Substitutions in a nanobody designed against ribosomal protein bS6

The target is small ribosomal subunit protein bS6 from a Chloroflexota bacterium.

Target sequence: MRDYELVLLVSPQVADEDVPGVMAKVTEYVADRGGEVGKVNPWGRRRLAYHIDDFEEATYVQANFKLDPEHTKQLVANLEISEDVIRHLLVKIDS

Starting nanobody (VHH) sequence: EVQLVESGGGVVQPGGSLRLSCVASRIISSLEYMAWYRQTPGNQRDWLATILLDGFAGYADSVKGRFTVSRDNAKNTVYLQMNSLRPEDTALYYCRDLEGGYWGQGTLVTVSS

Backbone model:
Amino acid sequence: MRDYELVLLVSPQVADEDVPGVMAKVTEYVADRGGEVGKVNPWGRRRLAYHIDDFEEATYVQANFKLDPEHTKQLVANLEISEDVIRHLLVKIDS
Amino acid sequence: EVQLVESGGGVVQPGGSLRLSCVASRIISSLEYMAWYRQTPGNQRDWLATILLDGFAGYADSVKGRFTVSRDNAKNTVYLQMNSLRPEDTALYYCRDLEGGYWGQGTLVTVSS
Repeated sequence: MRDYELVLLVSPQVADEDVPGVMAKVTEYVADRGGEVGKVNPWGRRRLAYHIDDFEEATYVQANFKLDPEHTKQLVANLEISEDVIRHLLVKIDS
Repeated sequence: EVQLVESGGGVVQPGGSLRLSCVASRIISSLEYMAWYRQTPGNQRDWLATILLDGFAGYADSVKGRFTVSRDNAKNTVYLQMNSLRPEDTALYYCRDLEGGYWGQGTLVTVSS
């Protein structure tokens, strides 16, 4: 069981009220795999310094959680196929 | 690999202020995501703030409104301005290059009367 931080860039096409639902998929995955969900911290919408797949802005959300490393590959795969997530950064916290 | 050196820690009274610095050298990455964490003995490191290369930043609720992260890209330096300090802010403060995974050595902040 390791500590992770996730920074998620959510598509601007996702309404602000629907962003918690995008994060719920992540937190439910973590809980379903015996992990511990920490805090979820929305940062809000911001204009991107450069476009990602023609998007000019994104909604940033940060979260932390505990998860067994064996489950992170599938989490990343789920994020990569999601139409609601335009970019992700998953970071292991402990050295 | 990047080397990160934190400084600016010290002893301060409740209600006081401190400014921490994190200087990056031997840079081989973009340093696009830089973050501050803190740690008390026997506990995990707690995320405080992340700042992007263009200055956009996000904060943990526990420090929002009291702490401000900023950066000077010409000096490869990230700052943490800490205001209205409380005894519970006493900790070892670390900066991190998130994409590279590197930590600094930490700088100690003690808030006590």

All structures and effects on binding described here are computed predictions, not measurements.

(1) The first candidate makes two CDR2 substitutions in the starting design, D54E and F56L. Binder D54 forms a salt bridge with target R46, and binder F56 lies against target W43, R46 and Y60. The pair is predicted to weaken binding greatly, and the starting design remains the current lead. No reliable complex emerges, so the new contacts are unknown. Glutamate keeps the charge but may place it less well, while leucine lacks a flat ring to set against aromatic and arginine side chains.

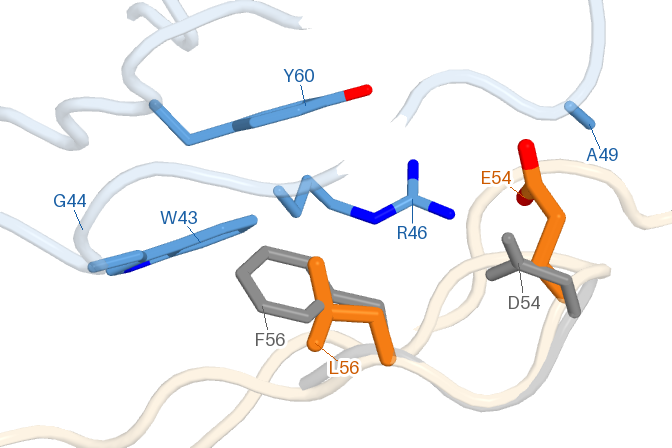
D54E and F56L overlaid on the lead's pose near target W43, R46 and Y60, with old side chains in gray, new ones in orange and target residues in blue. The close-ups each come from a single predicted structure, whose polar contacts are dashed; a bond that most other predictions lack is treated as absent in the text.

(2) This candidate combines L52Y with F56L. In the current lead, both CDR2 residues touch target W43 and Y60, and binder F56 also reaches target R46. Computed binding goes down sharply, and the nanobody cannot be placed with confidence. A ring added at position 52 apparently does not make up for one removed at 56, although the tyrosine could also be harmful itself.

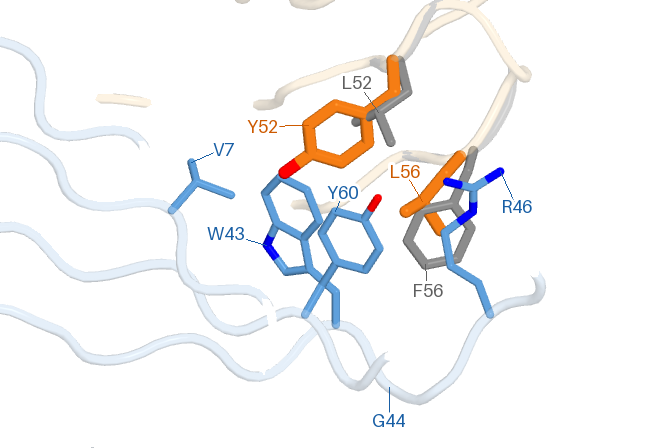
L52Y and F56L overlaid on the lead's pose, beside target W43, R46 and Y60.

(3) D54Y replaces the binder's salt-bridge partner for target R46, and L98Y enlarges a CDR3 residue that only grazes target E5, L89 and V91. The candidate is predicted to bind worse. Its position on the target is uncertain. Loss of the negative charge beside the arginine is a plausible cause, but the effects of the two tyrosines cannot be separated.

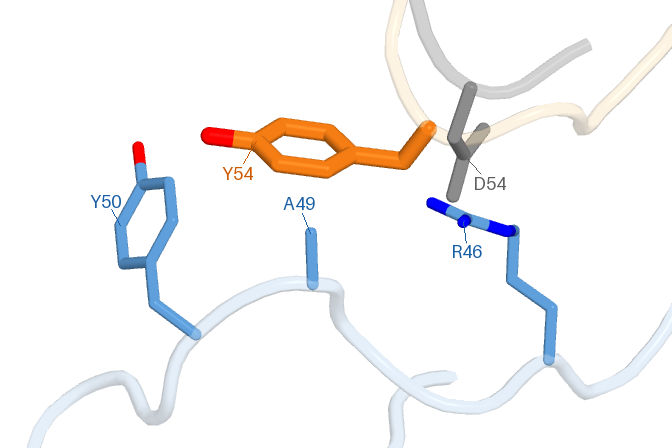
D54Y superimposed on the lead's pose, with target R46, A49 and Y50.

(4) The substitutions are Y33M in CDR1 and R96L in CDR3. Binder Y33 rests on target L89, and binder R96 hydrogen-bonds to the backbone of target K92. Together the changes are predicted to strengthen binding, and the candidate becomes the current lead. The nanobody shifts, with M33 contacting target V7 and L89, and L96 lightly touching target V91 and I93. Binder E32 and D61 gain salt bridges to target R87 and K39, respectively, and binder L98 settles against target E5, while binder W47 loses its contacts with target E5 and W43. Flexible, nonpolar side chains may suit this aliphatic part of the target's sheet better than tyrosine and arginine do, though the new salt bridges may also contribute.

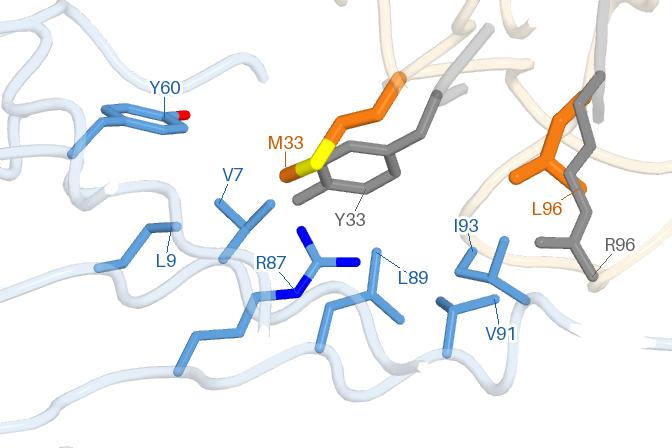
Y33M and R96L among target V7, L89, V91 and I93.

(5) T50H and L52Y both alter CDR2. Binder T50 hydrogen-bonds to target E5 and sits against target W43, while binder L52 contacts target Y60. The combination is predicted to be highly damaging. Binder H50 still touches target W43 but lacks the hydrogen bond, and binder Y52 reaches target R46 as well as Y60. Binder W47 trades target Q62 for W43, and binder L98 leaves target E5. The bulkier pair may cost more around target E5 than it gains at R46.

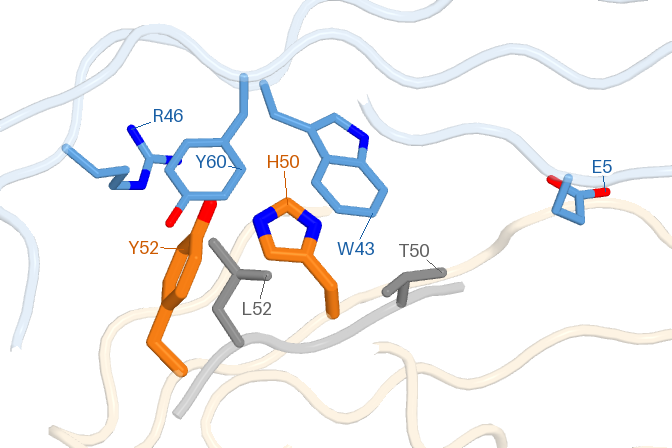
T50H and L52Y with target E5, W43, R46 and Y60.

(6) This candidate carries L52F, at a residue touching target Y60, and D54V, at the residue paired with target R46. It is predicted to bind much worse, with no dependable binding geometry. Valine cannot form the salt bridge, and any extra packing from phenylalanine seems insufficient to compensate.

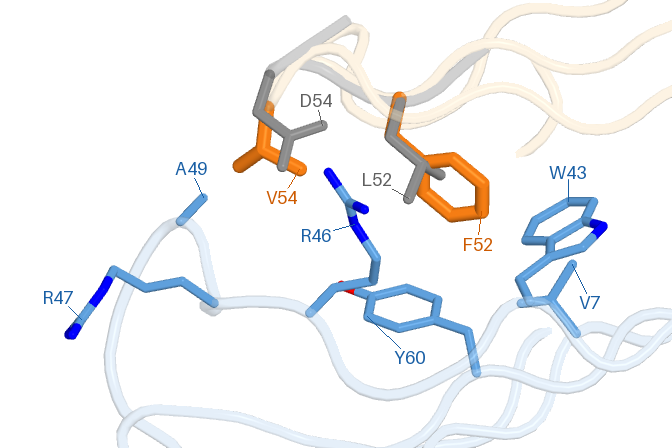
L52F and D54V overlaid on the lead's pose near target W43, R46 and Y60.

(7) T50S, D54Y and L98W are made together. Binder T50 contacts target W43 and hydrogen-bonds to target E5, binder D54 pairs with target R46, and binder L98 lies against target E5. Computed binding falls steeply, and the arrangement of the complex is unresolved. The loss could reflect the missing threonine methyl group, the missing charge, or crowding by tryptophan.

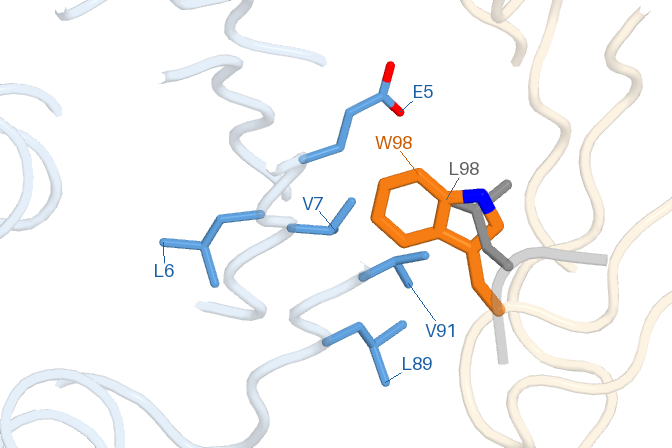
L98W with target E5, V7, L89 and V91.

(8) L53V and L96V shorten two binder leucines that make only marginal contact, the first with target A49 and the second with target V91 and I93. The pair is predicted to weaken binding greatly, and no trustworthy pose results. The slight original contacts do not explain so large an effect.

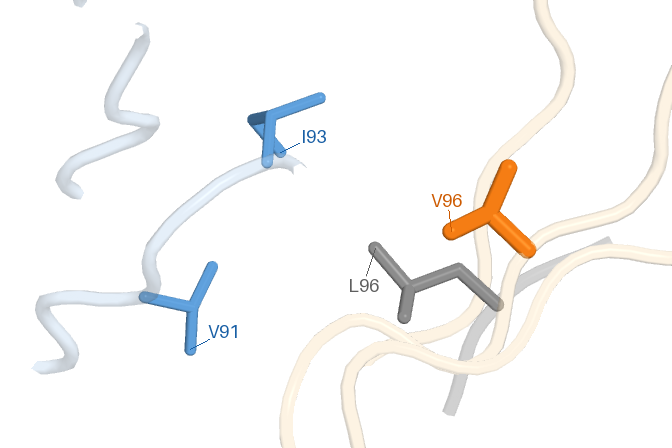
L96V beside target V91 and I93.

(9) E32W replaces a CDR1 residue that forms a salt bridge with target R87, and L53Y replaces the CDR2 leucine that brushes target A49. The candidate is predicted to bind better, and both substitutions are carried forward. Binder Y53 now packs against target A49, whereas binder W32 has no persistent partner. Binder W47 also gains contact with target N64, and binder L96 with target V91. The salt bridge from position 32 thus appears dispensable here, perhaps because closer packing elsewhere outweighs it.

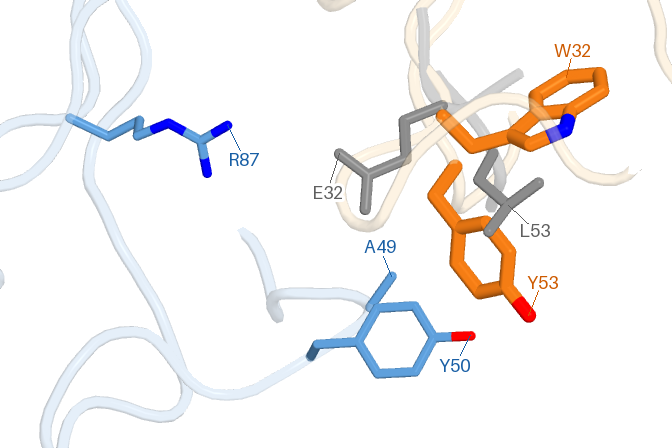
E32W and L53Y with target A49, Y50 and R87.

(10) S29H, L52W and L98F change one residue in each CDR. Binder S29 has no lasting target contact, binder L52 touches target W43 and Y60, and binder L98 touches target E5 and V91. Computed binding goes up, making this the current lead. Binder H29 remains unengaged, while W52 covers target W43, R46 and Y60, and F98 spans target V7, W43 and V91. As the nanobody repositions, its W32 gains target Y60 and L89, its M33 exchanges target L89 for W43, and its Y37 loses target N64 and I93. The larger rings probably fill the space around target W43 more completely, though no substitution can be credited alone.

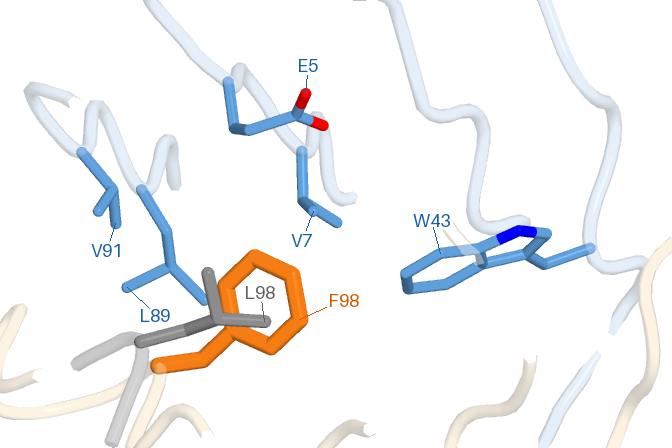
L98F among target E5, V7, W43 and V91.

(11) This candidate carries W32V and T50L. In the current lead, binder W32 lies across target I52, Y60 and L89, and binder T50 adjoins target W43. The changes are predicted to be very damaging, and the complex is poorly defined. Valine is probably too short to span the surface that tryptophan covers, and leucine may crowd target W43.

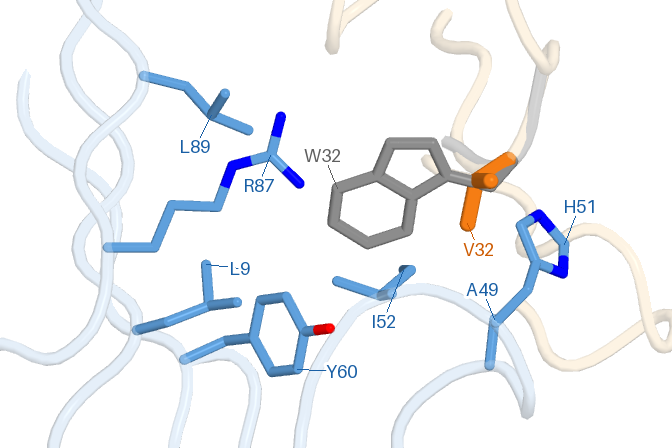
W32V superimposed on the lead's pose, near target I52, Y60 and L89.

(12) W52L restores leucine where the binder meets target W43, R46 and Y60, and G101K adds a side chain at a CDR3 position that skims target V91. Predicted binding is much weaker. Binder L52 keeps the same partners, and binder K101 contacts target V91 and hydrogen-bonds to the backbone of target L90. The pose shifts, so that binder W32 loses target Y60 and L89, and binder M33 loses target W43. Binder L31, M33 and Y37 gain target L9, L89 and I93, respectively. This partly reverses the rearrangement in candidate 10, suggesting that tryptophan at 52 helps seat CDR1 against the target's aromatic residues, although the lysine could also drive the shift.

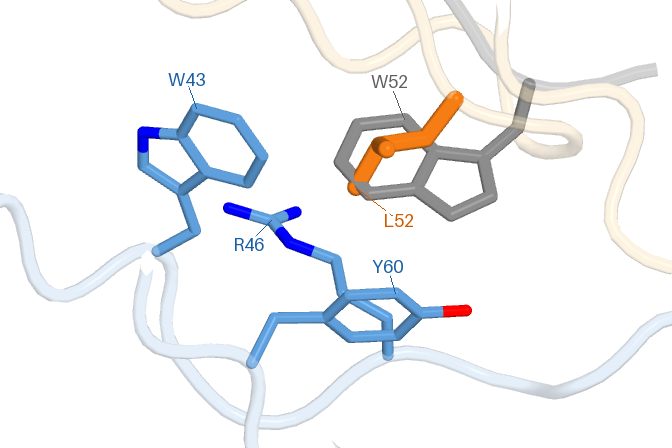
W52L with target W43, R46 and Y60.

(13) D54V, L96N and F98A are combined. Binder D54 pairs with target R46, binder L96 rests on target V91, and binder F98 contacts target V7, W43 and V91. The candidate is predicted to bind far worse and has no credible placement. It probably suffers at two sites, losing the salt bridge in CDR2 and much of the nonpolar surface of CDR3.

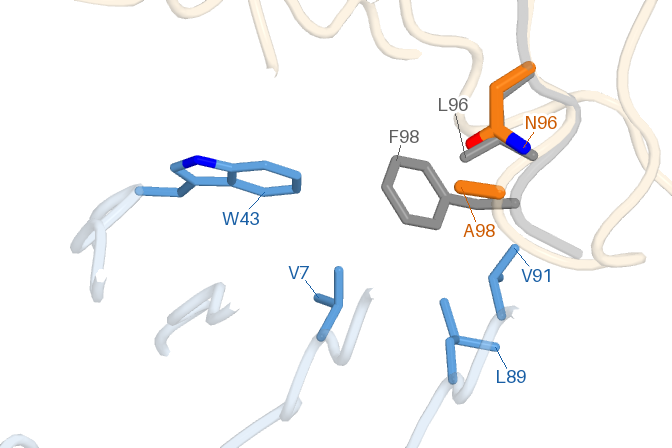
L96N and F98A overlaid on the lead's pose, with target V7, W43 and V91.

(14) S30H alters a CDR1 residue with no stable target contact, and D54S alters the partner of target R46. Computed binding goes down greatly, leaving the pose uncertain. Because serine is small, crowding at position 54 is unlikely, and loss of the charge is the simplest explanation. An effect of the histidine is not excluded.

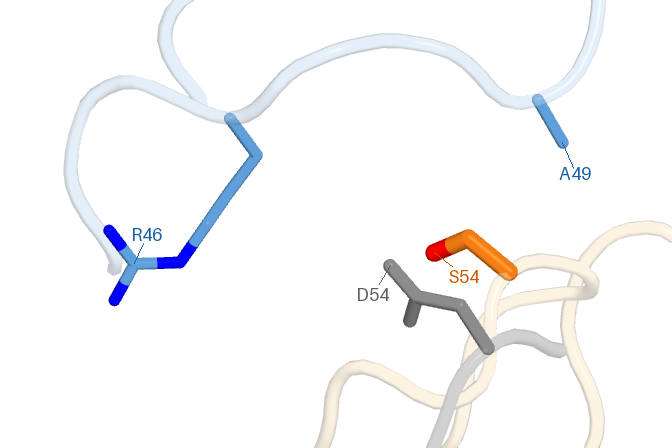
D54S beside target R46 and A49.

(15) The substitutions are W32V, T50W and D54W. Binder W32 covers target I52, Y60 and L89, binder T50 touches target W43, and binder D54 bridges to target R46. The set is predicted to weaken binding severely, and no reliable structure is obtained. The added tryptophans may not fit beside binder W52, and they come at the cost of both the CDR1 ring and the CDR2 charge.

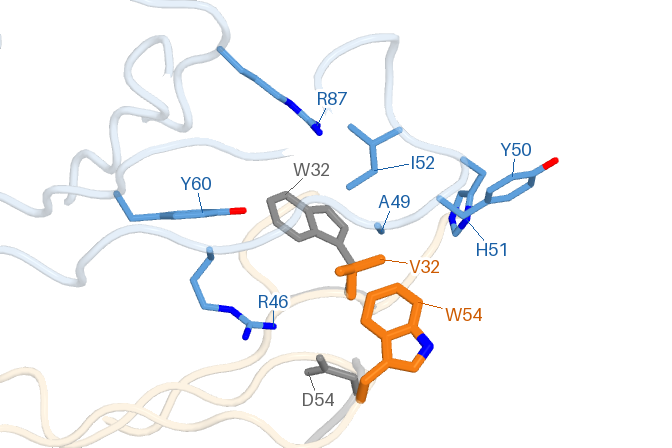
W32V and D54W superimposed on the lead's pose, near target R46, I52 and Y60.

(16) W32D accompanies two returns to starting residues, M33Y and F98L. Binder W32 contacts target I52, Y60 and L89. Binder M33 and F98 share target V7 and W43, and also reach target Y60 and V91, respectively. The candidate is predicted to bind much worse, and its contacts cannot be assigned. Aspartate would be costly to bury against nonpolar residues, and the reversions may further disturb packing around target V7 and W43.

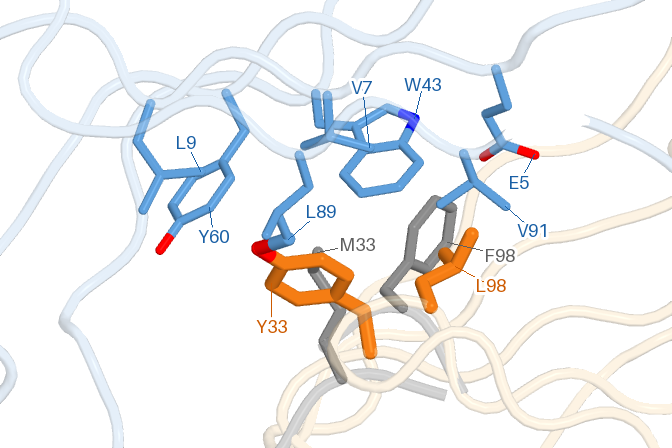
M33Y and F98L among target V7, W43, Y60 and V91.

(17) This candidate joins W32D, W52L and E99V. Both binder tryptophans touch target Y60, with W32 also on target I52 and L89, and W52 on target W43 and R46. Binder E99, in CDR3, forms a salt bridge with target R87. Computed binding drops sharply, with no well-defined complex. Removing two large rings and a charge pair together probably accounts for the loss, but the share due to E99V is unknown.

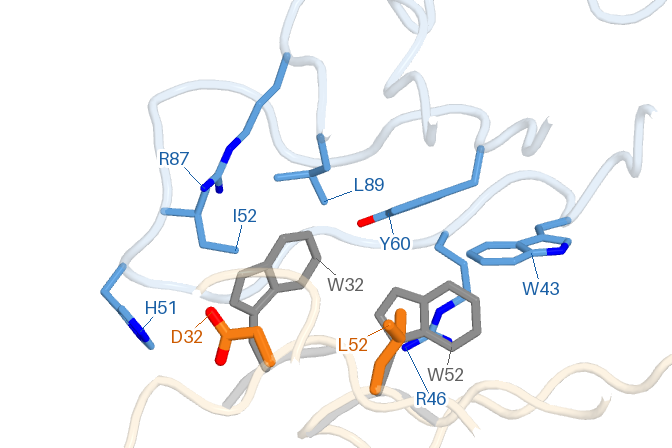
W32D and W52L overlaid on the lead's pose, with target W43, R46, I52 and Y60.

(18) T50I, W52S and F56Y all lie in CDR2. Binder T50 adjoins target W43, binder W52 covers target W43, R46 and Y60, and binder F56 leans on target R46. The combination is predicted to be strongly damaging, and the binding mode is unclear. Serine likely leaves a gap where the tryptophan sits, though the two milder changes may add to the effect.

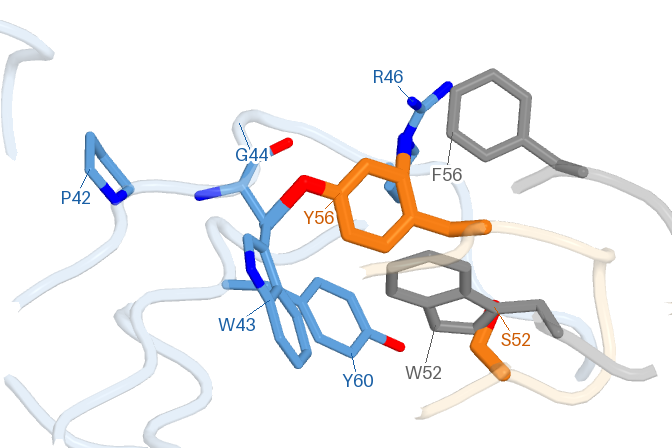
W52S and F56Y with target W43, R46 and Y60.

The best design overall is candidate 10, which is predicted to bind far better than the starting nanobody. It carries S29H, E32W, Y33M, L52W, L53Y, R96L and L98F.

Final sequence: EVQLVESGGGVVQPGGSLRLSCVASRIIHSLWMMAWYRQTPGNQRDWLATIWYDGFAGYADSVKGRFTVSRDNAKNTVYLQMNSLRPEDTALYYCLDFEGGYWGQGTLVTVSS

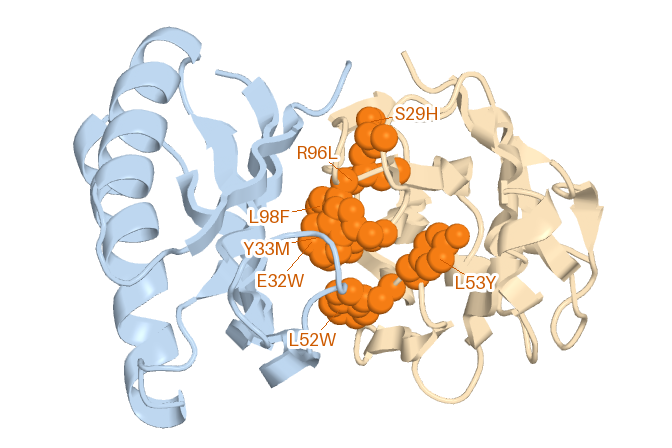
The final complex, with the target in pale blue, the binder in pale orange and side chains that differ from the start as orange spheres.

The predictions favor a binder that covers the nonpolar face of the target's sheet, especially V7, W43, Y60, L89 and V91. The preferred binder side chains are large aromatics at 32, 52 and 98 (tryptophan, tryptophan and phenylalanine), with flexible, nonpolar methionine at 33 and leucine at 96. Binder H29 and Y53 are retained but are not among the final interface contacts. The framework extends the contact surface: binder Y37 hydrogen-bonds to target E5, Q44 to target N64, and R45 and W103 to the target backbone at D94 and K92, respectively, while binder W47 lies against target N41 and W43.

Beside this nonpolar patch, the predictions favor acidic partners for the target's arginines, with binder D54 at target R46 and, on thinner evidence, binder E99 at target R87. They also favor keeping the compact T50 against target W43 and the ring of F56 against target R46. Every candidate that replaces binder T50, D54 or F56 is predicted to bind worse, even when the replacement is conservative. Other changes to avoid are shrinking the rings at 32, 52 or 98, and placing small polar or charged residues against the nonpolar patch. Because every candidate contains several substitutions, these preferences are inferred from combinations and may not hold for each substitution alone.